# Exploring a minibinder for Proline-rich protein 6

The target is Proline-rich protein 6.

Target sequence: MSTMSKLVEKKGSCHCGRVRFTVDLPTEVTVVDCNCSICQRKGGPHLIVSQSRFRLDPESDQFLTKYQFGTKTAQHFFCNVCGVHPFSIPRSNPDGWDLHVGCLEDVGDIQITVEPFDGQNWEQQRSLAHLSSES

Starting binder: DYYYQFKLLNELREKGHPRADALKDRFYAAYYKIAAADVEYGAQNPDQYDSVDFSEIDALMAEIRALAEEVLQ

The two are predicted to dock like this:
Amino acid sequence: MSTMSKLVEKKGSCHCGRVRFTVDLPTEVTVVDCNCSICQRKGGPHLIVSQSRFRLDPESDQFLTKYQFGTKTAQHFFCNVCGVHPFSIPRSNPDGWDLHVGCLEDVGDIQITVEPFDGQNWEQQRSLAHLSSES
Amino acid sequence: DYYYQFKLLNELREKGHPRADALKDRFYAAYYKIAAADVEYGAQNPDQYDSVDFSEIDALMAEIRALAEEVLQ
């Protein structure tokens, strides 16, 4: 039988380095390219991971500002010094983290598959819950 | 917040609580109804959310907190 996927630890940050995190990733990931209005402005793609795989540097919390709108289900975080959005807690996966791929370091050994997601018609899309359910 | 509720549910599952998976499914379903009520540019039209019914998800959050208080102490 197949063995469990090995996870490698990667680092990520905003541009100025004040917001820092680590994440455990398999060597093959699927990332989401969403067309909704906030994702168009933030840019993409982004990588959804479970709670257990993500760790925020505790010193970074002071440099984060949270933005919410609508029903306030998604939580969008940005560095309040340089303005970069390194991650969010996305509407699709309230039990996970949505990482801006451009903020990840040294990912050349990770095979990335990009899947489009029609976030403008979110209610009609398939669930992404499986992307944040792995420990 | 909703993120915290999922954190509690995951901790209940890690302890092997028999209701954790079913509660997580129910909570996610209720959450998804709330999340689906968001529209593009909803920040520009806040009145669109006045009719959103939060009663089911609020009741589930209370249930999850009560169970977590009993089990996770």

Every structure and binding outcome here is a computed prediction, not a measurement.

## Step 1: Y3L/Y28F/A35F

In the binder's first helix, Y3 lies against target Q51, I89, D95 and W97, hydrogen-bonding to W97 and, through backbone, Q51. In the second helix, Y28 has no lasting contact, while A35 meets target R91 and W122. Would Y3L/Y28F/A35F hurt binding?

Prediction: Yes, it's expected to hurt badly. The variant cannot be placed reliably on the target. Crowding from a ring at position 35 is plausible, but no single change can be blamed.

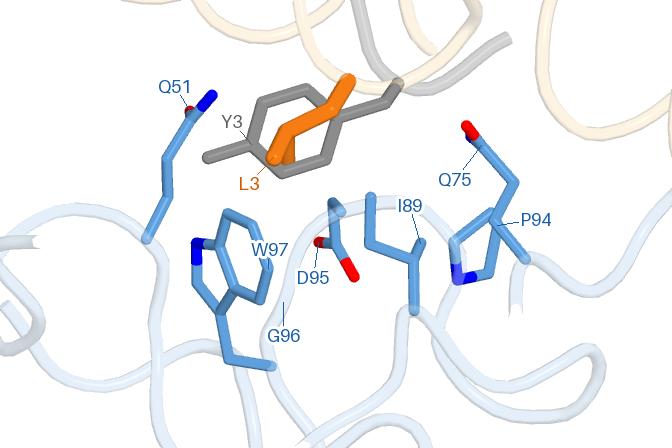
Y3L, with the old side chain in gray, the new one in orange, and target residues including Q51, I89 and W97 in blue. These views use one predicted model apiece and draw its polar contacts as dashes; the discussion ignores those that don't recur across predictions.

## Step 2: Y28I

The baseline, the best design so far, is still the starting binder, whose Y28 has no steady partner. Is Y28I an improvement?

Prediction: No, modelled binding is neither better nor worse. Isoleucine finds no partner either, which probably explains the indifference. Y28 stays.

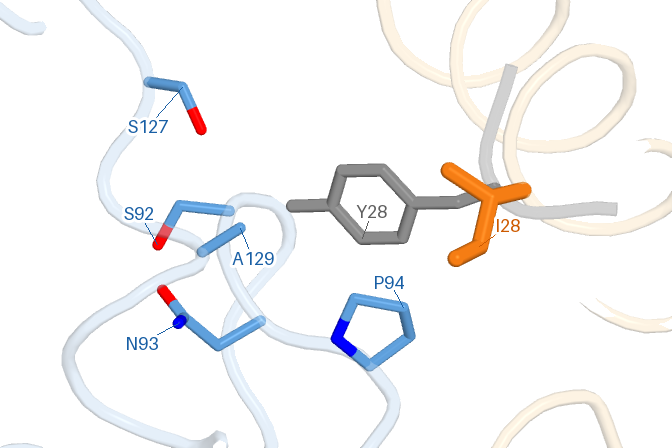
Y28I near target S92, N93 and P94.

## Step 3: Y3I/Y31T/Y32G/Y49H

Binder Y3 sits by target I89 and W97, while Y31 touches target T73, R91 and P94. Binder Y32 rests on target W122, and Y49, in the third helix, on target G70 and T71. How would Y3I/Y31T/Y32G/Y49H change the interaction?

Prediction: It likely wouldn't, and the baseline stands. I3 and H49 keep their neighbours, T31 retains only target P94, and G32 hardly reaches target W122. None of these tyrosines seems indispensable here, though gains and losses could be cancelling.

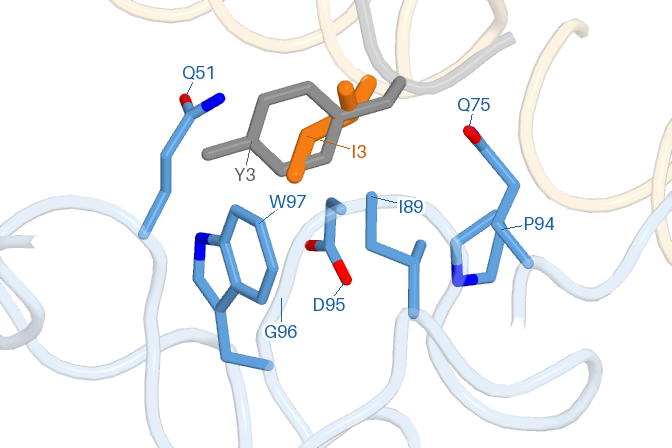
Y3I beside target Q51, I89, D95 and W97.

## Step 4: Y31I

Binder Y31, in the second helix, spans target T73, R91 and P94 and hydrogen-bonds to the R91 backbone. Does Y31I leave binding intact?

Prediction: Yes, and it should improve it, so Y31I joins the baseline. Isoleucine touches only target P94, a good nonpolar match. Some contacts disappear elsewhere, but binder Y28 reaches target D95, V39 reaches target Q120, and Y32 gains a backbone hydrogen bond with target W122. The smaller side chain may let the helix settle differently.

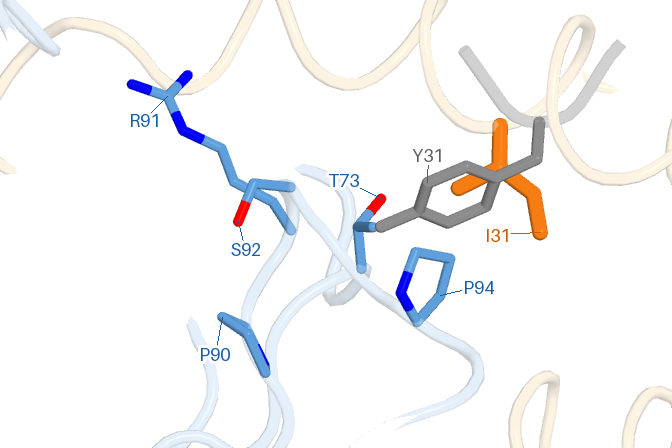
Y31I with target T73, R91 and P94.

## Step 5: Y28H

Binder Y28 now lies along target N93, P94, D95 and A129, hydrogen-bonding to N93 and the S92 backbone. Would Y28H hurt how the binder sticks?

Prediction: No, likely no real effect, and the baseline keeps tyrosine. Histidine preserves the bond to target S92 and the contacts with P94 and A129. A smaller polar ring apparently does enough of the same job.

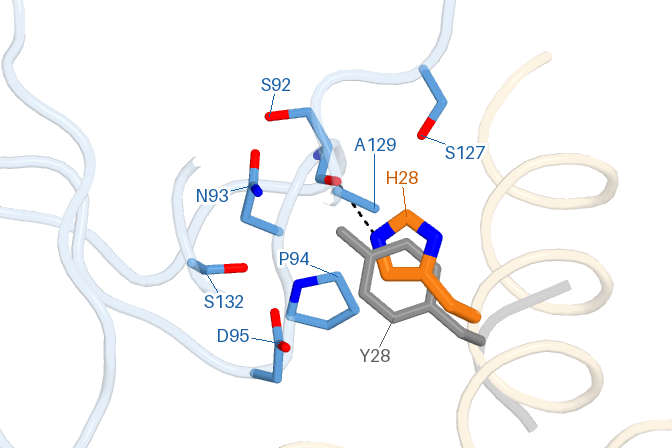
Y28H alongside target S92, P94 and A129.

## Step 6: N10Q

N10, in the binder's first helix, hydrogen-bonds to target Q51. Does N10Q, which lengthens the side chain by one carbon, represent an improvement?

Prediction: No, computed binding is about the same, so N10 stays. Glutamine makes no lasting contact, suggesting that the original bond contributes little, as is common when water can substitute.

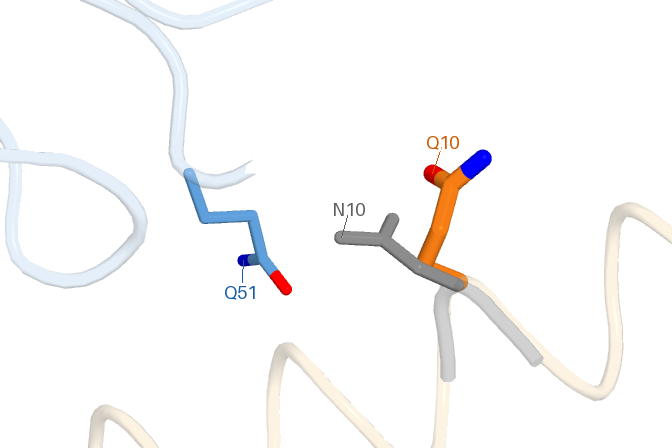
N10Q near target Q51.

## Step 7: I31L

Binder I31 rests against target P94. How would I31L, which moves the side chain's branch one carbon outward, change the interaction?

Prediction: It would weaken it sharply, and I31 stays. No dependable bound arrangement emerges, so contacts cannot explain the loss. Because both residues are nonpolar and equal in size, shape is the likely issue.

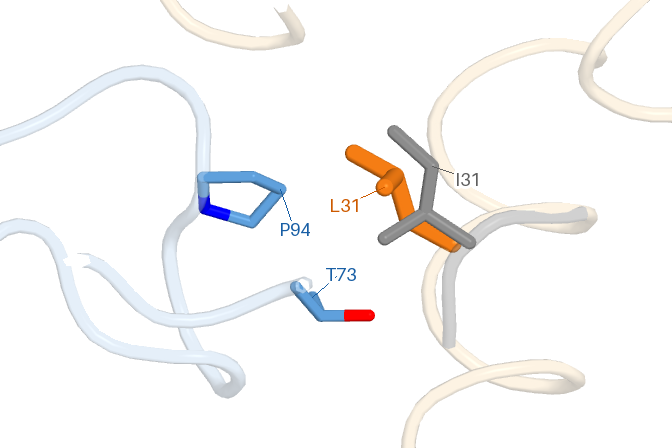
I31L laid onto the earlier design's pose, with target T73 and P94.

## Step 8: Y28F/A35L/D38S

Binder Y28 follows the target loop from S92 to D95, and A35 sits against target R91 and W122. Binder D38 touches target G70 and hydrogen-bonds to T71's side chain and backbone. Does Y28F/A35L/D38S leave binding intact?

Prediction: No, it severely impairs modelled binding and is dropped. The complex is too uncertain to read. Losing a hydroxyl at 28, adding bulk at 35 and removing the carboxylate at 38 could each contribute.

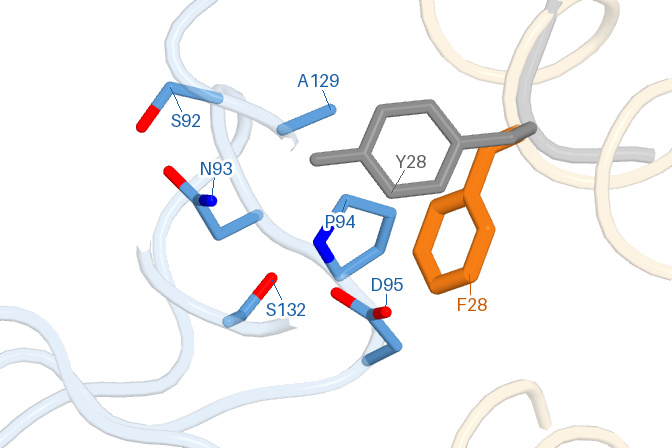
Y28F laid onto the earlier design's pose, with target S92, N93, P94 and D95.

## Step 9: F54H

F54, in a binder loop, leans on target T71. Would the more polar ring of F54H hurt binding?

Prediction: No, it should make little difference, and the baseline is unchanged. Histidine loses steady contact with the target, while hydrogen bonds rearrange around binder Y28 and Y32. The phenyl ring's contact appears dispensable.

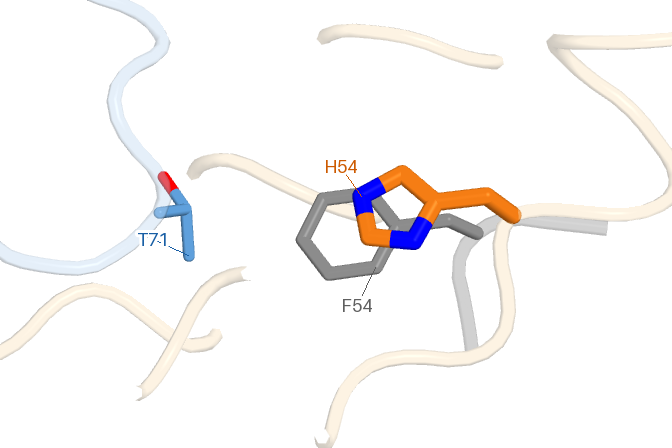
F54H near target T71.

## Step 10: Y32A/Y49F/F54L

Binder Y32 lies against target W122, Y49 against target G70 and T71, and F54 against that same threonine. Is Y32A/Y49F/F54L an improvement?

Prediction: No, expected binding holds level, and the changes are not kept. A32 preserves the backbone hydrogen bond with target W122, F49 keeps its neighbours, and L54 loses contact. A bond that survives the loss of a ring, and a ring that works without its hydroxyl, may explain the tolerance.

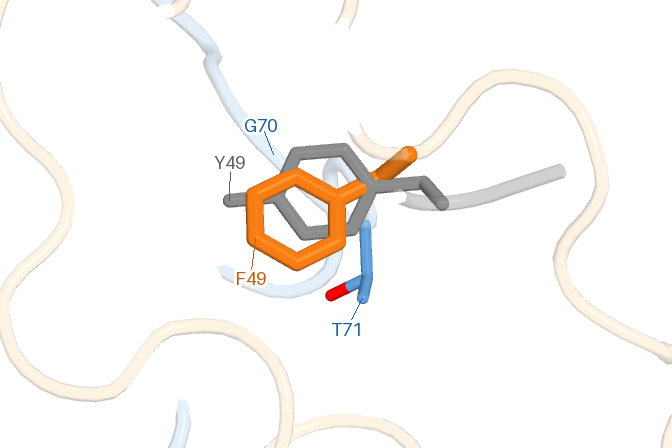
Y49F beside target G70 and T71.

## Step 11: Y3M

Binder Y3 occupies the patch formed by target Q51, I89, D95 and W97, with a hydrogen bond to W97. How would Y3M change the interaction?

Prediction: It would strengthen it, and Y3M enters the baseline. Methionine gives up that bond but keeps the same neighbours and adds target G96. Binder Y28 also gains hydrogen bonds to target D95 and S132, while losing one to S92. A flexible nonpolar chain may fit the patch better than a rigid ring.

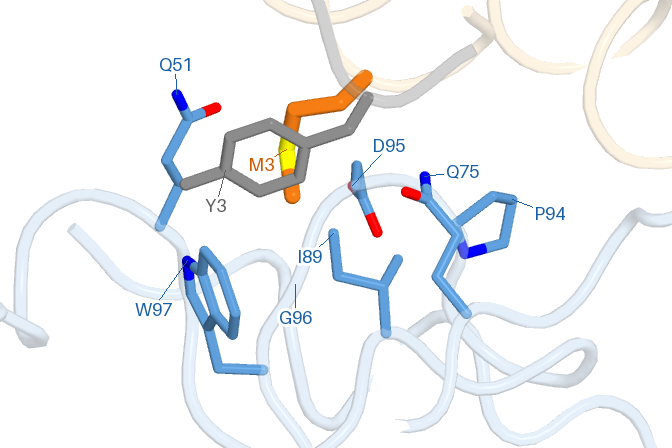
Y3M among target Q51, I89, G96 and W97.

## Step 12: A35F

Binder A35 tucks against target R91 and W122, with a backbone hydrogen bond to R91. Does A35F alone leave binding intact?

Prediction: No, it impairs computed binding, so alanine stays. The ring reaches target T73, but the R91 bond disappears, and binder Y32 loses hydrogen bonds with target W122 and L128. Extra bulk probably props the helix away, which would also fit steps 1 and 8.

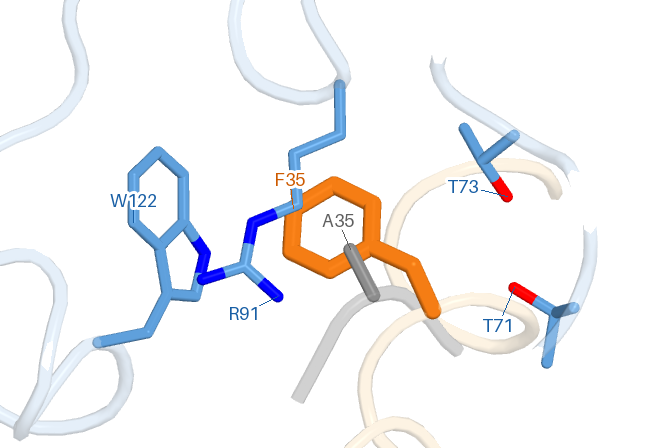
A35F with target T73, R91 and W122.

## Step 13: E40N/P46E/F54Y

Neither E40, in a binder loop, nor P46, in the third helix, has a steady partner in this baseline. Binder F54 touches target T71. Would E40N/P46E/F54Y hurt binding?

Prediction: No, it should help, and all three changes carry forward. N40 remains unengaged, E46 grazes target G70, and Y54 brushes target T71. Binder Y41 and Y49 gain contact with target G70 and T71 respectively. Better seating on that loop is possible, but the changed residues' own contacts explain little.

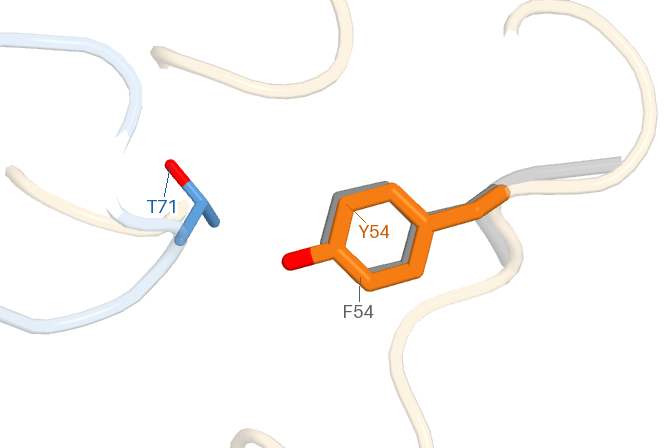
F54Y beside target T71.

## Step 14: Y28I/D38E/V39I/Y54F

Binder Y28 hydrogen-bonds to target D95 and S132, and D38 to target T71. Binder V39 meets target Q120, while Y54 skims target T71. Is Y28I/D38E/V39I/Y54F an improvement?

Prediction: No, a large regression is expected, and the baseline holds. E38 keeps its bonds and adds a salt bridge to target R91, I39 meets target R91, W122 and E123, and F54 stays marginal. I28, however, scarcely reaches target D95. The change tolerated in step 2 may be costly now that Y28 is engaged, though it is not isolated here.

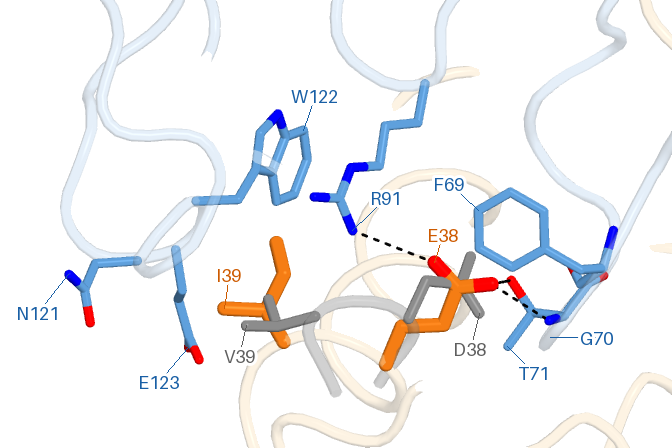
D38E and V39I with target T71, R91, W122 and E123.

## Step 15: Y2I/K7H/Y32G/Y41L

Binder Y2 touches target T73 and P94, K7 meets target Q51, and Y41 covers target F69 and G70. Binder Y32 lies against target W122 and S127 and hydrogen-bonds to the S92 and L128 backbones. How would Y2I/K7H/Y32G/Y41L change the interaction?

Prediction: It would weaken it greatly, so nothing is kept. I2 retains only target T73, and H7, G32 and L41 make just glancing contact. Losing so much aromatic surface together probably matters, since shrinking Y32 is tolerated in earlier combinations.

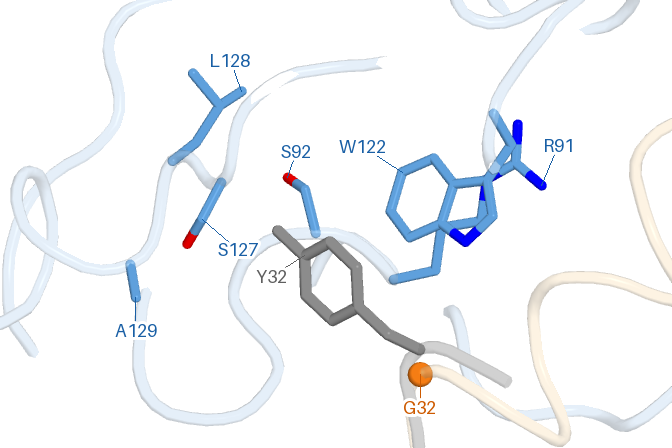
Y32G near target S92, W122, S127 and L128.

## Step 16: K24N/Y28Q/Y49L

Binder K24, in the second helix, forms a salt bridge with target D95. Binder Y28 bonds to the same aspartate while covering target N93, P94 and A129, and Y49 rests on target G70 and T71. Does K24N/Y28Q/Y49L leave binding intact?

Prediction: No, modelled binding suffers heavily, and the baseline stays. The salt bridge vanishes, Q28 keeps only a hydrogen bond to target D95, and L49 touches only target G70. Lost charge pairing and lost ring contacts may share the blame.

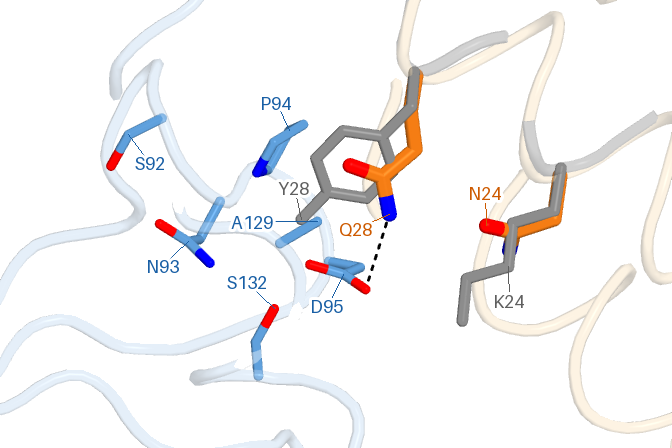
Y28Q and K24N with target N93, P94, D95 and S132.

## Step 17: K7L/I34K/V39Y

Binder K7, I34 and V39 touch target Q51, T71 and Q120 respectively. Would K7L/I34K/V39Y hurt binding?

Prediction: Yes, it's predicted to hurt a great deal and is set aside. Each new residue keeps its predecessor's partner, so those contacts don't explain the drop. Elsewhere, binder Y32 loses target S92 and Y28 loses target N93. A charge at 34 or bulk at 39 might shift the helix.

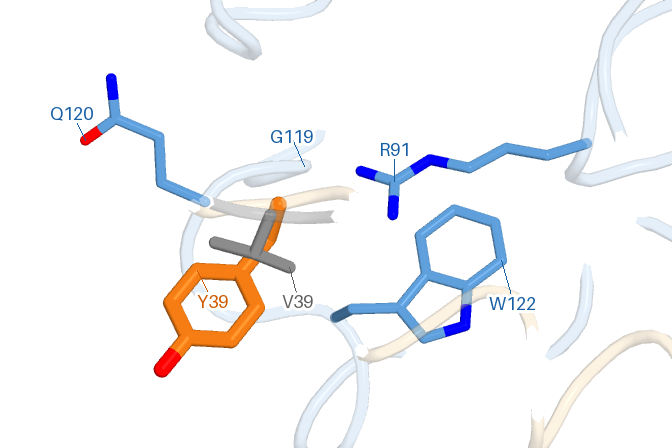
V39Y near target R91, Q120 and W122.

## Step 18: K7S/I34L/A37L/L67I

Binder K7 touches target Q51. In the second helix, I34 rests on target T71, which binder A37 only grazes. L67, in the binder's fourth helix, has no steady target contact. Is K7S/I34L/A37L/L67I an improvement?

Prediction: Yes, expected binding improves, and this becomes the baseline. L34 and L37 both press against target T71, S7 hardly reaches target Q51, and I67 remains unengaged. More nonpolar cover around the threonine is a plausible reason, although no change is tested alone.

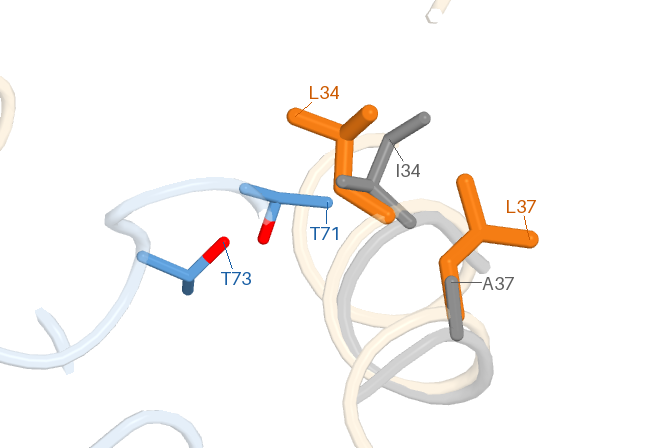
I34L and A37L with target T71 and T73.

## What this target wants from a binder

The best design carries Y3M/K7S/Y31I/I34L/A37L/E40N/P46E/F54Y/L67I. It is predicted to bind far better than the starting binder, with a confidently modelled interface.

Final sequence: DYMYQFSLLNELREKGHPRADALKDRFYAAIYKLAALDVNYGAQNEDQYDSVDYSEIDALMAEIRAIAEEVLQ

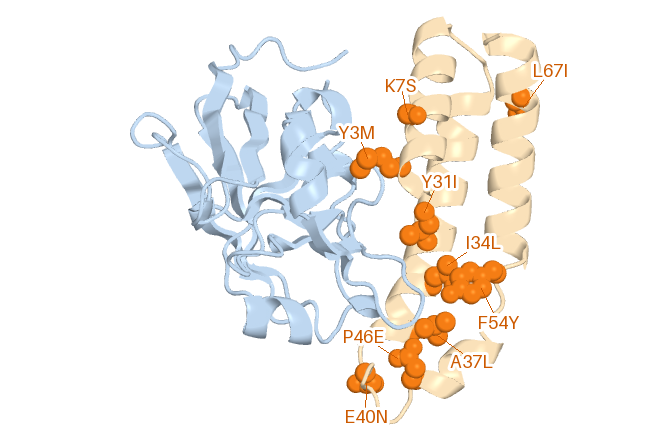
The final complex, with the target in pale blue, the binder in pale orange, and side chains that differ from the start as orange spheres.

The predictions favor carefully shaped nonpolar side chains at two binder positions: methionine at 3, against target I89, G96 and W97, and isoleucine at 31, against target P94. They also favor a small residue at 35, where alanine fits beside target R91 and W122. Single changes support all three preferences.

Around target P94 and D95, the favored design places the rings of binder Y2 and F6, a positive charge at 24 and a hydrogen-bonding ring at 28, while Y32 bridges target S92 and W122. At the target's F69–T71 loop, binder D38 and Y54 supply hydrogen bonds, surrounded by L34, L37, Y41, Y49 and V52. These preferences are less certain, resting mostly on contacts and grouped changes.

The predictions argue against leucine at binder position 31, bulk at 35, and combinations that strip away several established ring or polar contacts. More tentatively, they discourage pairing a charge at 34 with a large ring at 39.